The target is a LysR-type helix-turn-helix domain from Pseudomonadota, a fold that bacterial transcription regulators use to bind DNA.

Target sequence: MDTKWLEDFVSLAETRSFSRSAQLRHITQSAFSRRIQSLEAWAGTDLINRSSYPTTLTPAGEVLHAKALELLQSLQSIKSEMKDEHDPKSDNHPA

Starting binder sequence: SRLMRIVQRRAREFRRERRRRFRARGGNLSSAEFDEIMDHFLVWRILSIVDELEEEGDEEDERIDRLVERAVDEAYADLLRHLQ

Predicted structure:
Amino acid sequence: MDTKWLEDFVSLAETRSFSRSAQLRHITQSAFSRRIQSLEAWAGTDLINRSSYPTTLTPAGEVLHAKALELLQSLQSIKSEMKDEHDPKSDNHPA
Amino acid sequence: SRLMRIVQRRAREFRRERRRRFRARGGNLSSAEFDEIMDHFLVWRILSIVDELEEEGDEEDERIDRLVERAVDEAYADLLRHLQ
């Protein structure tokens, strides 16, 4: 499992569009679709409802989306804290 | 992959034909909206076609056209059901 697959999935959940998400992620739609497919293989279950438009998540997809958001937010906070060790005033930054 | 690009090119051609049919029958979507919905329903079908062709090693134009046209027709049916 690659963290890039999680970022791809979060983008799809938010845009509800394969083409828009691929564009935002700066990869081809086919490469994007393969990454989502790989994430589903890792999860052992479908994360995306294939018959719905716009894109919707399965119940497993909803669980993963919430956890992925938490993980990615934590990673950003960690990065900010490492930078802010040099600048304490950044701690007043509204998040 | 080269095979993915071939399949996607053929899918765009068949999709274009279905867009013309849709408009001729009074359909009310912009080209961009039609293509977006069709691409949505095609994404998994296109991956399946490419995987099948790679496993069988059969890249004949007639087989590609049959598989892609069927996938496009199925996606078009899905689009029409969505609009109901």
């Amino acid at each position: 499992m690659d963290t890039k697959w999680l970022e791809d999935f979060v983008s799809l959940a938010e845009t509800r569009s394969f083409s828009r998400s691929a564009q935002l992620r700066h990869i081809t739609q086919s490469a994007f679709s393969r990454r989502i497919q790989s994430l589903e293989a890792w999860a052992g279950t479908d994360l995306i409802n294939r018959s719905s438009y716009p894109t919707t998540l399965t119940p497993a997809g909803e669980v993963l989306h919430a956890k992925a958001l938490e993980l990615l937010q934590s990673l950003q906070s960690i990065k900010s804290e490492m930078k802010d060790e040099h600048d304490p005033k950044s701690d007043n930054h509204p998040a | 992959s080269r095979l993915m690009r071939i399949v996607q090119r053929r899918a765009r051609e068949f999709r274009r034909e279905r867009r013309r049919r849709f408009r001729a029958r009074g359909g009310n979507l912009s080209s961009a909206e039609f293509d977006e919905i069709m691409d949505h329903f095609l994404v998994w079908r296109i991956l399946s076609i490419v995987d099948e062709l790679e496993e069988e090693g059969d890249e004949e134009d007639e087989r590609i056209d049959r598989l892609v046209e069927r996938a496009v027709d199925e996606a078009y049916a899905d689009l029409l059901r969505h609009l109901q």

The site combines a helical face of the target, including Phe18 and the stretch from Gln29 to Gln37, with a loop running from Asn49 to Thr55. The three-helix binder meets it mainly through its second helix. All structures and binding effects here are computed, and none has been tested experimentally.

## Variant 1

In Q8G+E36D+D39Q+F41W, binder Phe41 starts out against target Ser51 and Tyr53, while the other three residues only graze the target. The variant is predicted to bind less strongly than the starting design. Asp36 hydrogen-bonds to target Ser17, Ser19 and Tyr53, and Gln39 to Gln29, but Trp41 loses Ser51 and Gly8 has no steady contact. Poorer loop packing or a glycine-weakened helix may outweigh the new bonds.

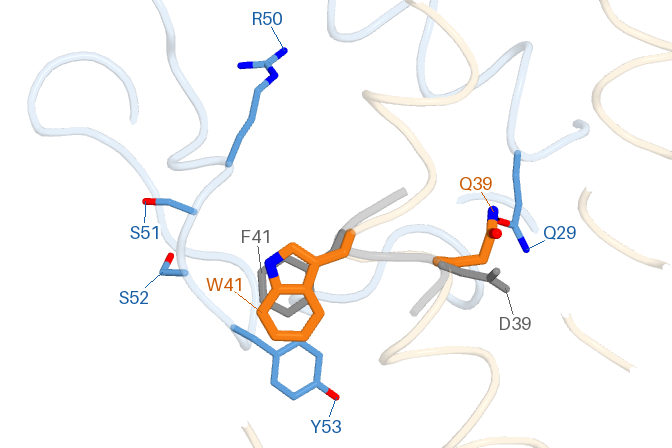
F41W and D39Q near target Gln29, Ser51 and Tyr53, with old side chains gray, new ones orange and target residues blue. Here and below, any dashes link polar atoms that lie close in one sampled model; the text goes by what most predictions agree on, which may be fewer bonds.

## Variant 2

H40F replaces a histidine that hydrogen-bonds to the backbone of target Ser52 and lies against Ser52, Tyr53 and Thr55. The predicted grip is far looser than before, and no reliable complex emerges. Phenylalanine cannot make that bond and may fit poorly among the present neighbors.

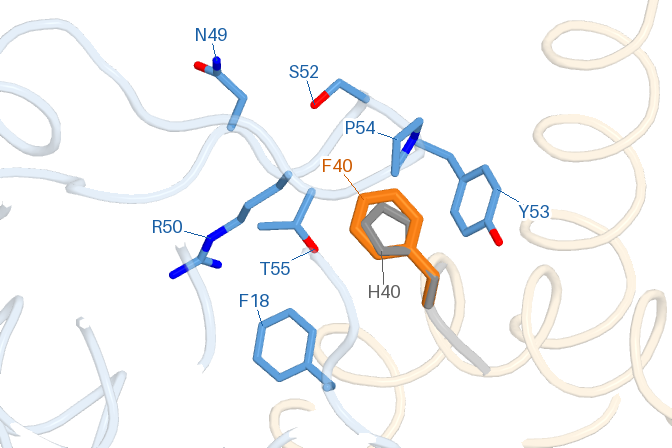
H40F overlaid on the earlier pose, near target Phe18, Ser52, Tyr53 and Thr55.

## Variant 3

I37T+F41I+V43K+L47F alters binder residues touching target Tyr53 (Ile37 and Phe41), Ser51 (Phe41), Phe18 (Val43), and Ser33 and Arg34 (Leu47). Incorporating these edits is expected to reduce affinity sharply. The binder's placement becomes uncertain, possibly because so much of its hydrophobic face changes at once.

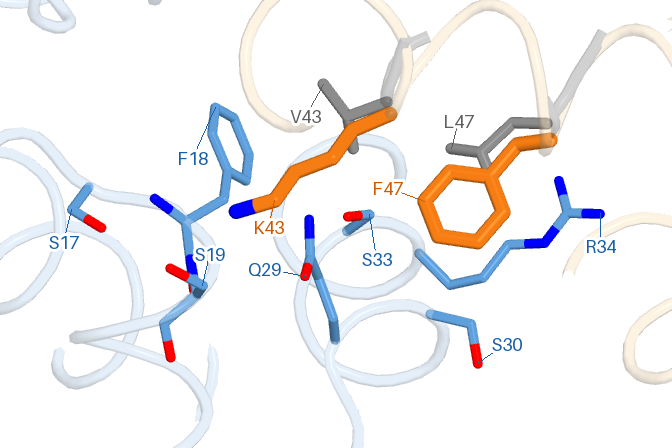
L47F and V43K overlaid on the earlier pose, near target Phe18, Ser33 and Arg34.

## Variant 4

E36Y+I37S+H40Q+V50I replaces binder Ile37 and His40, both against target Tyr53, and the lightly engaged Glu36 and Val50. The variant is expected to bind less tightly than the working design, still the starting sequence. The binder shifts to another surface, with Tyr36 on target Leu75, Ile78, Lys79 and Met82, and Ile50 on Lys67. Losing two loop contacts plausibly releases it from the original site.

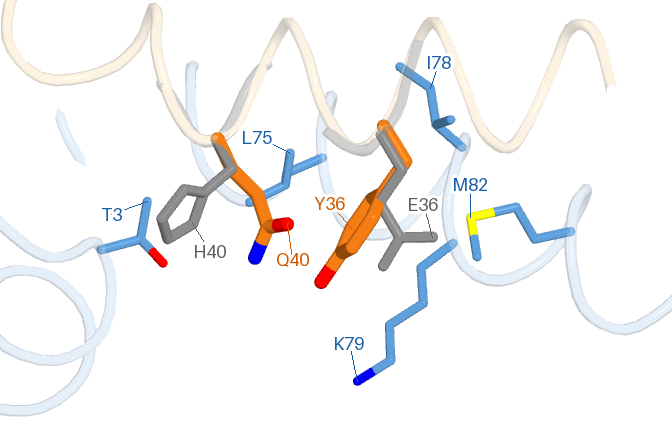
H40Q and E36Y near target Thr3, Leu75, Ile78 and Met82, with the earlier binder overlaid on the variant's pose.

## Variant 5

F14K+L47D+E69R+H82Q changes two binder residues without steady target contacts, along with Leu47, on target Ser33 and Arg34, and His82, on Tyr53. With these edits introduced, predicted affinity falls. Yet Asp47 forms a salt bridge with target Arg34 and hydrogen bonds to Ser33 and Gln37, and Gln82 bonds to the Ser51 backbone. These gains may not repay the cost of stripping water from a charged group, although the distant edits could also be responsible.

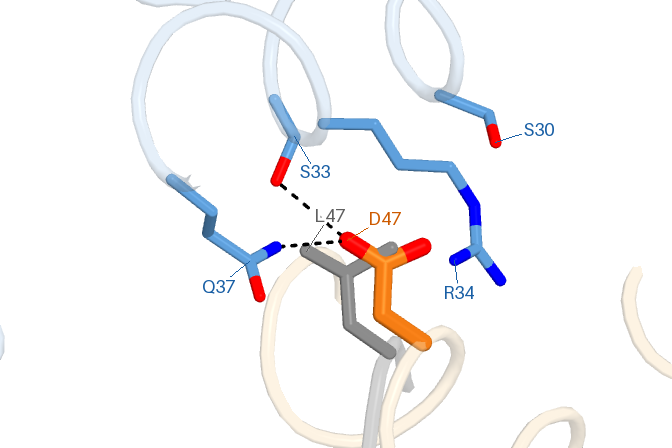
L47D beside target Ser33, Arg34 and Gln37.

## Variant 6

In E36L+I37V+F41L+V50F, binder Ile37 and Phe41 originally rest on the target loop, while Glu36 and Val50 sit at the fringe. The variant is predicted to bind much less strongly. It finds no dependable pose, perhaps because the smaller side chains at 37 and 41 leave target Tyr53 poorly supported.

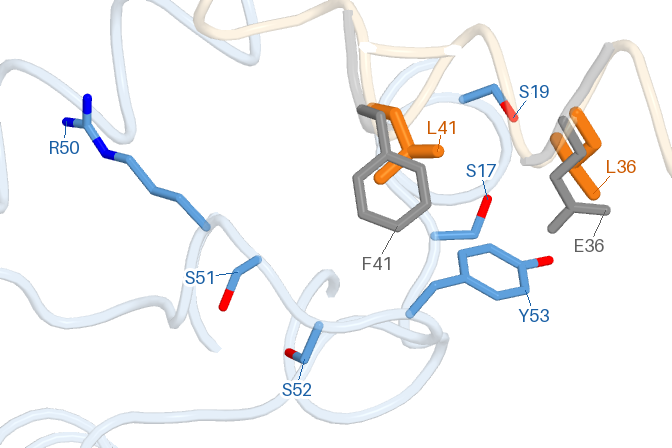
E36L and F41L overlaid on the earlier pose, near target Ser17, Ser19, Ser51 and Tyr53.

## Variant 7

W44P replaces a second-helix tryptophan that contacts target Phe18, Ile36 and Arg50. The modeled grip is tighter than before, and this becomes the working design. Pro44 keeps only the Arg50 contact, and binder Met4 and Val43 lose their packing on target Ser30 and Phe18. However, new hydrogen bonds join binder Gln8 to target Ser30, Glu36 to Ser17, and His40 to the Arg50 backbone. Proline usually disrupts helices, but its compactness or a local bend may let this one seat better.

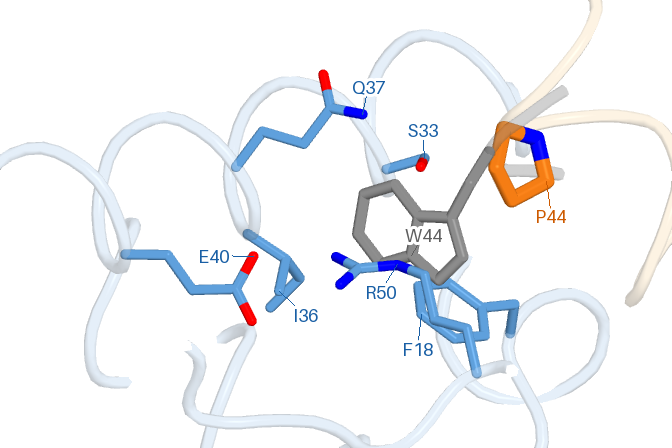
W44P near target Phe18, Ile36 and Arg50.

## Variant 8

P44L replaces that proline, which rests on target Arg50. Incorporating it is predicted to reduce affinity. Leu44 reaches target Phe18 as well, and the Met4 and Val43 contacts return, but the hydrogen bonds gained with proline disappear. Leucine appears to restore the tryptophan-like seating, so extra hydrophobic contact brings no net benefit.

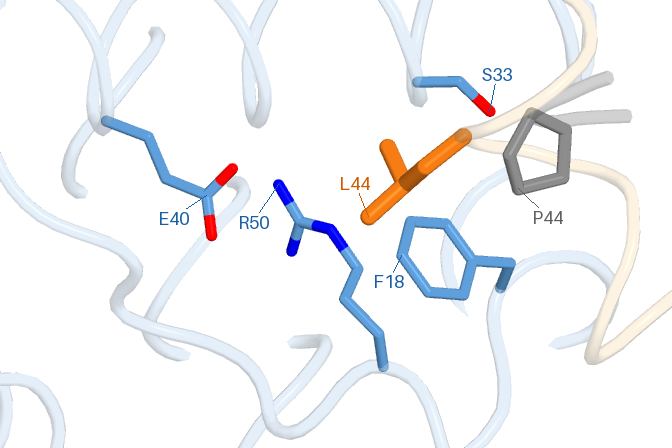
P44L near target Phe18 and Arg50.

## Variant 9

F41L removes a binder ring lying across target Ser51, Ser52 and Tyr53. The variant is expected to bind far less tightly than the working design. No convincing complex forms, suggesting that leucine cannot match the broad, flat surface phenylalanine offers the loop.

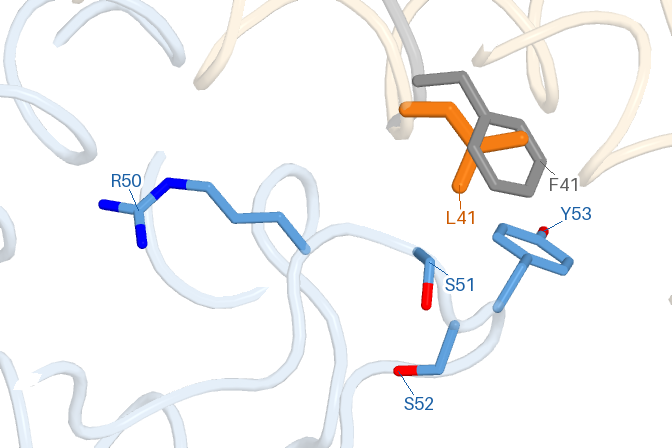
F41L beside target Arg50, Ser51, Ser52 and Tyr53.

## Variant 10

E36I+H40F+L47F+D51N changes the binder's hydrogen-bonding Glu36 and His40, its Leu47 on target Ser33 and Arg34, and its Asp51, salt-bridged to Arg34. With these edits introduced, computed affinity falls steeply. The binder relocates, placing Phe40 among target Trp5, Leu6, Leu64 and Leu71, and Phe47 on Pro59, Ala60 and Val63. Without its polar anchors, the greasier face may have little preference for the original site.

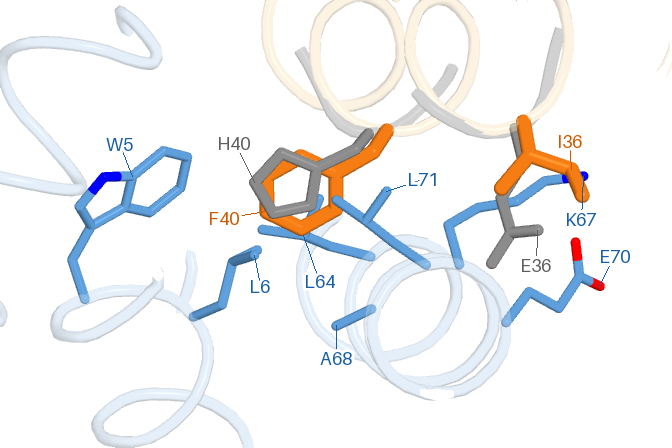
H40F and E36I near target Trp5, Leu64, Glu70 and Leu71, with the earlier binder overlaid on the variant's pose.

## Variant 11

P44K puts lysine where the binder's proline touches target Arg50. The variant is predicted to bind far less strongly. Its pose is unresolved, and a long, positive side chain beside arginine is a likely source of crowding and repulsion.

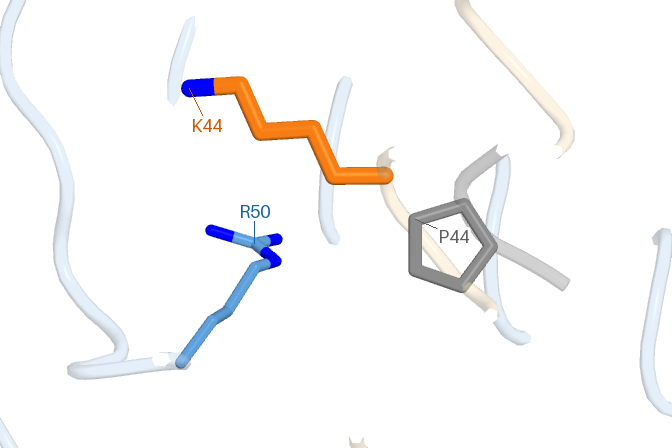
P44K beside target Arg50.

## Variant 12

L47F enlarges the binder residue lying on target Ser33 and Arg34. The predicted grip is much looser than before, with no well-defined complex. A rigid ring may not fit against this helix, consistent with the two earlier variants containing Phe47.

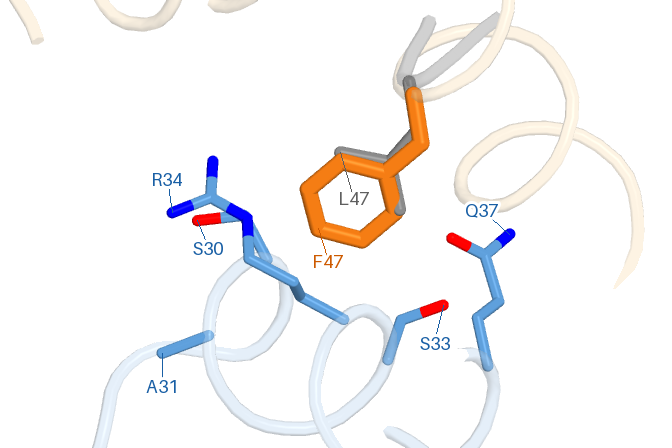
L47F near target Ser30, Ser33, Arg34 and Gln37.

## Variant 13

H40F+V43I+V72A+H82N changes binder His40, bonded to the target Arg50 and Ser52 backbone; Val43, now on Gln29; His82, on Tyr53; and Val72, which has no steady contact. Incorporating these edits is expected to boost affinity, and the variant becomes the working design.

Phe40 trades hydrogen bonds for packing on target Phe18, Arg50, Ser52, Tyr53 and Thr55. Ile43 adds target Ser30, Asn82 keeps the bond to the Tyr53 backbone, and Glu36 loses its bond to Tyr53. H40F alone was strongly unfavorable alongside Trp44, so Pro44 may have made room for the ring, though no single edit can be credited.

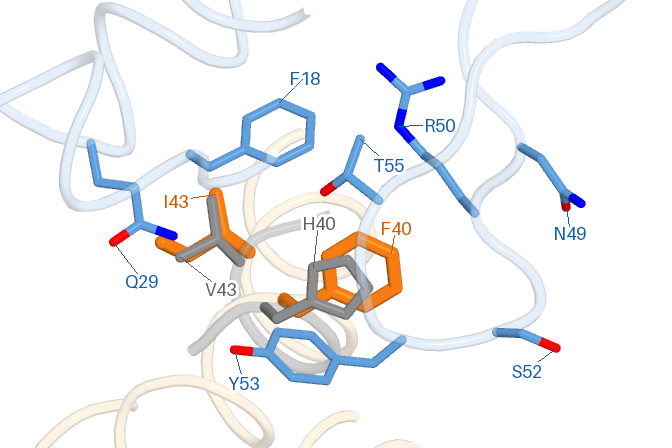
H40F and V43I near target Phe18, Gln29, Arg50 and Tyr53.

## Variant 14

M4D+D39Y+D51V+R81T alters three peripheral binder residues and Asp51, the salt-bridge partner of target Arg34. The variant is expected to bind much less tightly than the working design. No reliable pose remains. Losing the charge pair is a plausible cause, but it is not tested alone.

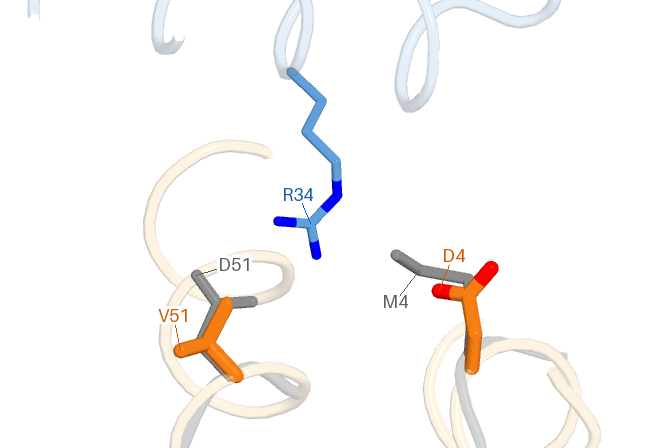
M4D and D51V overlaid on the earlier pose, near target Arg34.

## Variant 15

E36Y replaces a glutamate that hydrogen-bonds to target Ser17 and Ser19 and leans on Tyr53. With it introduced, predicted affinity drops sharply. The complex is no longer well defined, probably because a bulky ring cannot mimic a carboxylate accepting bonds from both serines.

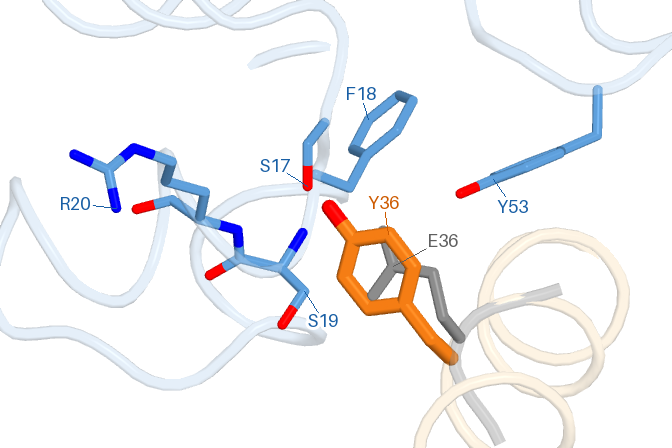
E36Y overlaid on the earlier pose, near target Ser17, Ser19 and Tyr53.

## Variant 16

E36D+F40L+P44A+L47Q changes binder Glu36 at the target serines, Phe40 between Phe18 and the loop, Pro44 lightly touching Gln37 and Arg50, and Leu47 on Ser33 and Arg34. The variant is predicted to bind far less strongly. It has no settled placement, suggesting that shorter or more polar replacements together spoil the fit.

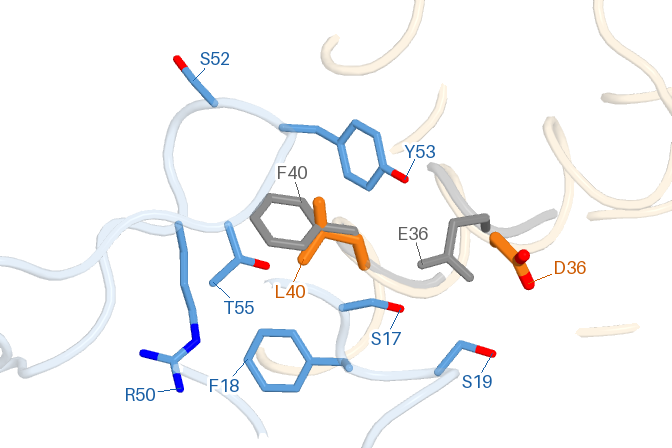
F40L and E36D overlaid on the earlier pose, near target Ser17, Phe18, Ser19 and Tyr53.

## Variant 17

M4R+I37F+I43T+N82F alters binder Ile37 and Asn82 at target Tyr53, Ile43 on Gln29 and Ser30, and Met4, which brushes Arg34. The modeled grip is far looser than before. No credible complex results, and two added rings may crowd target Tyr53, although the other edits could contribute.

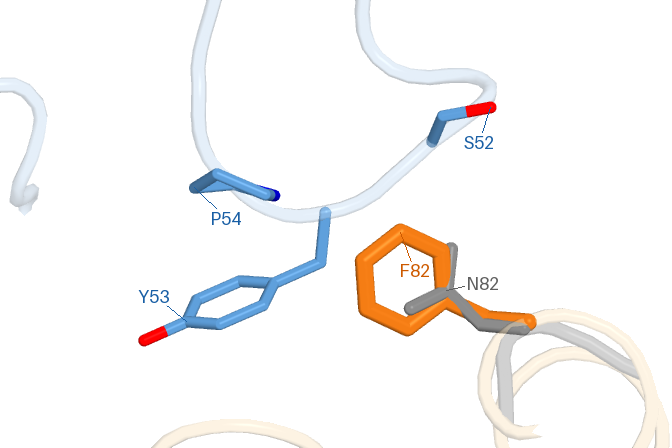
N82F overlaid on the earlier pose, near target Ser52, Tyr53 and Pro54.

## What the predictions favor

The best design is variant 13, carrying H40F+V43I+W44P+V72A+H82N. It is predicted to bind far more strongly than the start, through a confidently modeled interface.

Final binder sequence: SRLMRIVQRRAREFRRERRRRFRARGGNLSSAEFDEIMDFFLIPRILSIVDELEEEGDEEDERIDRLVERAADEAYADLLRNLQ

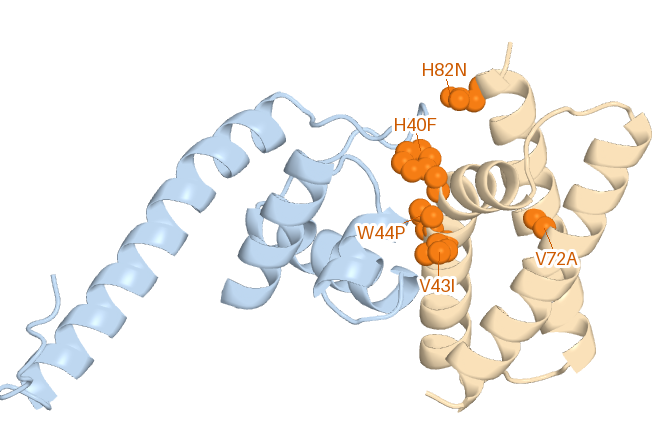
The final complex, with the target pale blue, the binder pale orange and side chains that differ from the start as orange spheres.

The predictions favor enclosing target Tyr53 and its loop with binder Ile37, Phe40, Phe41 and a backbone hydrogen bond from Asn82. Phe40 also reaches target Phe18, but is favored only with Pro44 and its companion edits. Proline outperforms tryptophan, leucine and lysine at 44, and aliphatic Ile43 and Leu47 suit the target's helical face.

Polar anchors surround this core: binder Glu36 to target Ser17 and Ser19, Gln8 to Ser30, and Asp51 to Arg34. The clearest changes to avoid are tyrosine at 36, leucine at 41, lysine at 44 and phenylalanine at 47, each strongly unfavorable alone in the models. Extra hydrogen bonds or hydrophobic bulk appear useful only when the binder still seats well against both the loop and the helical face.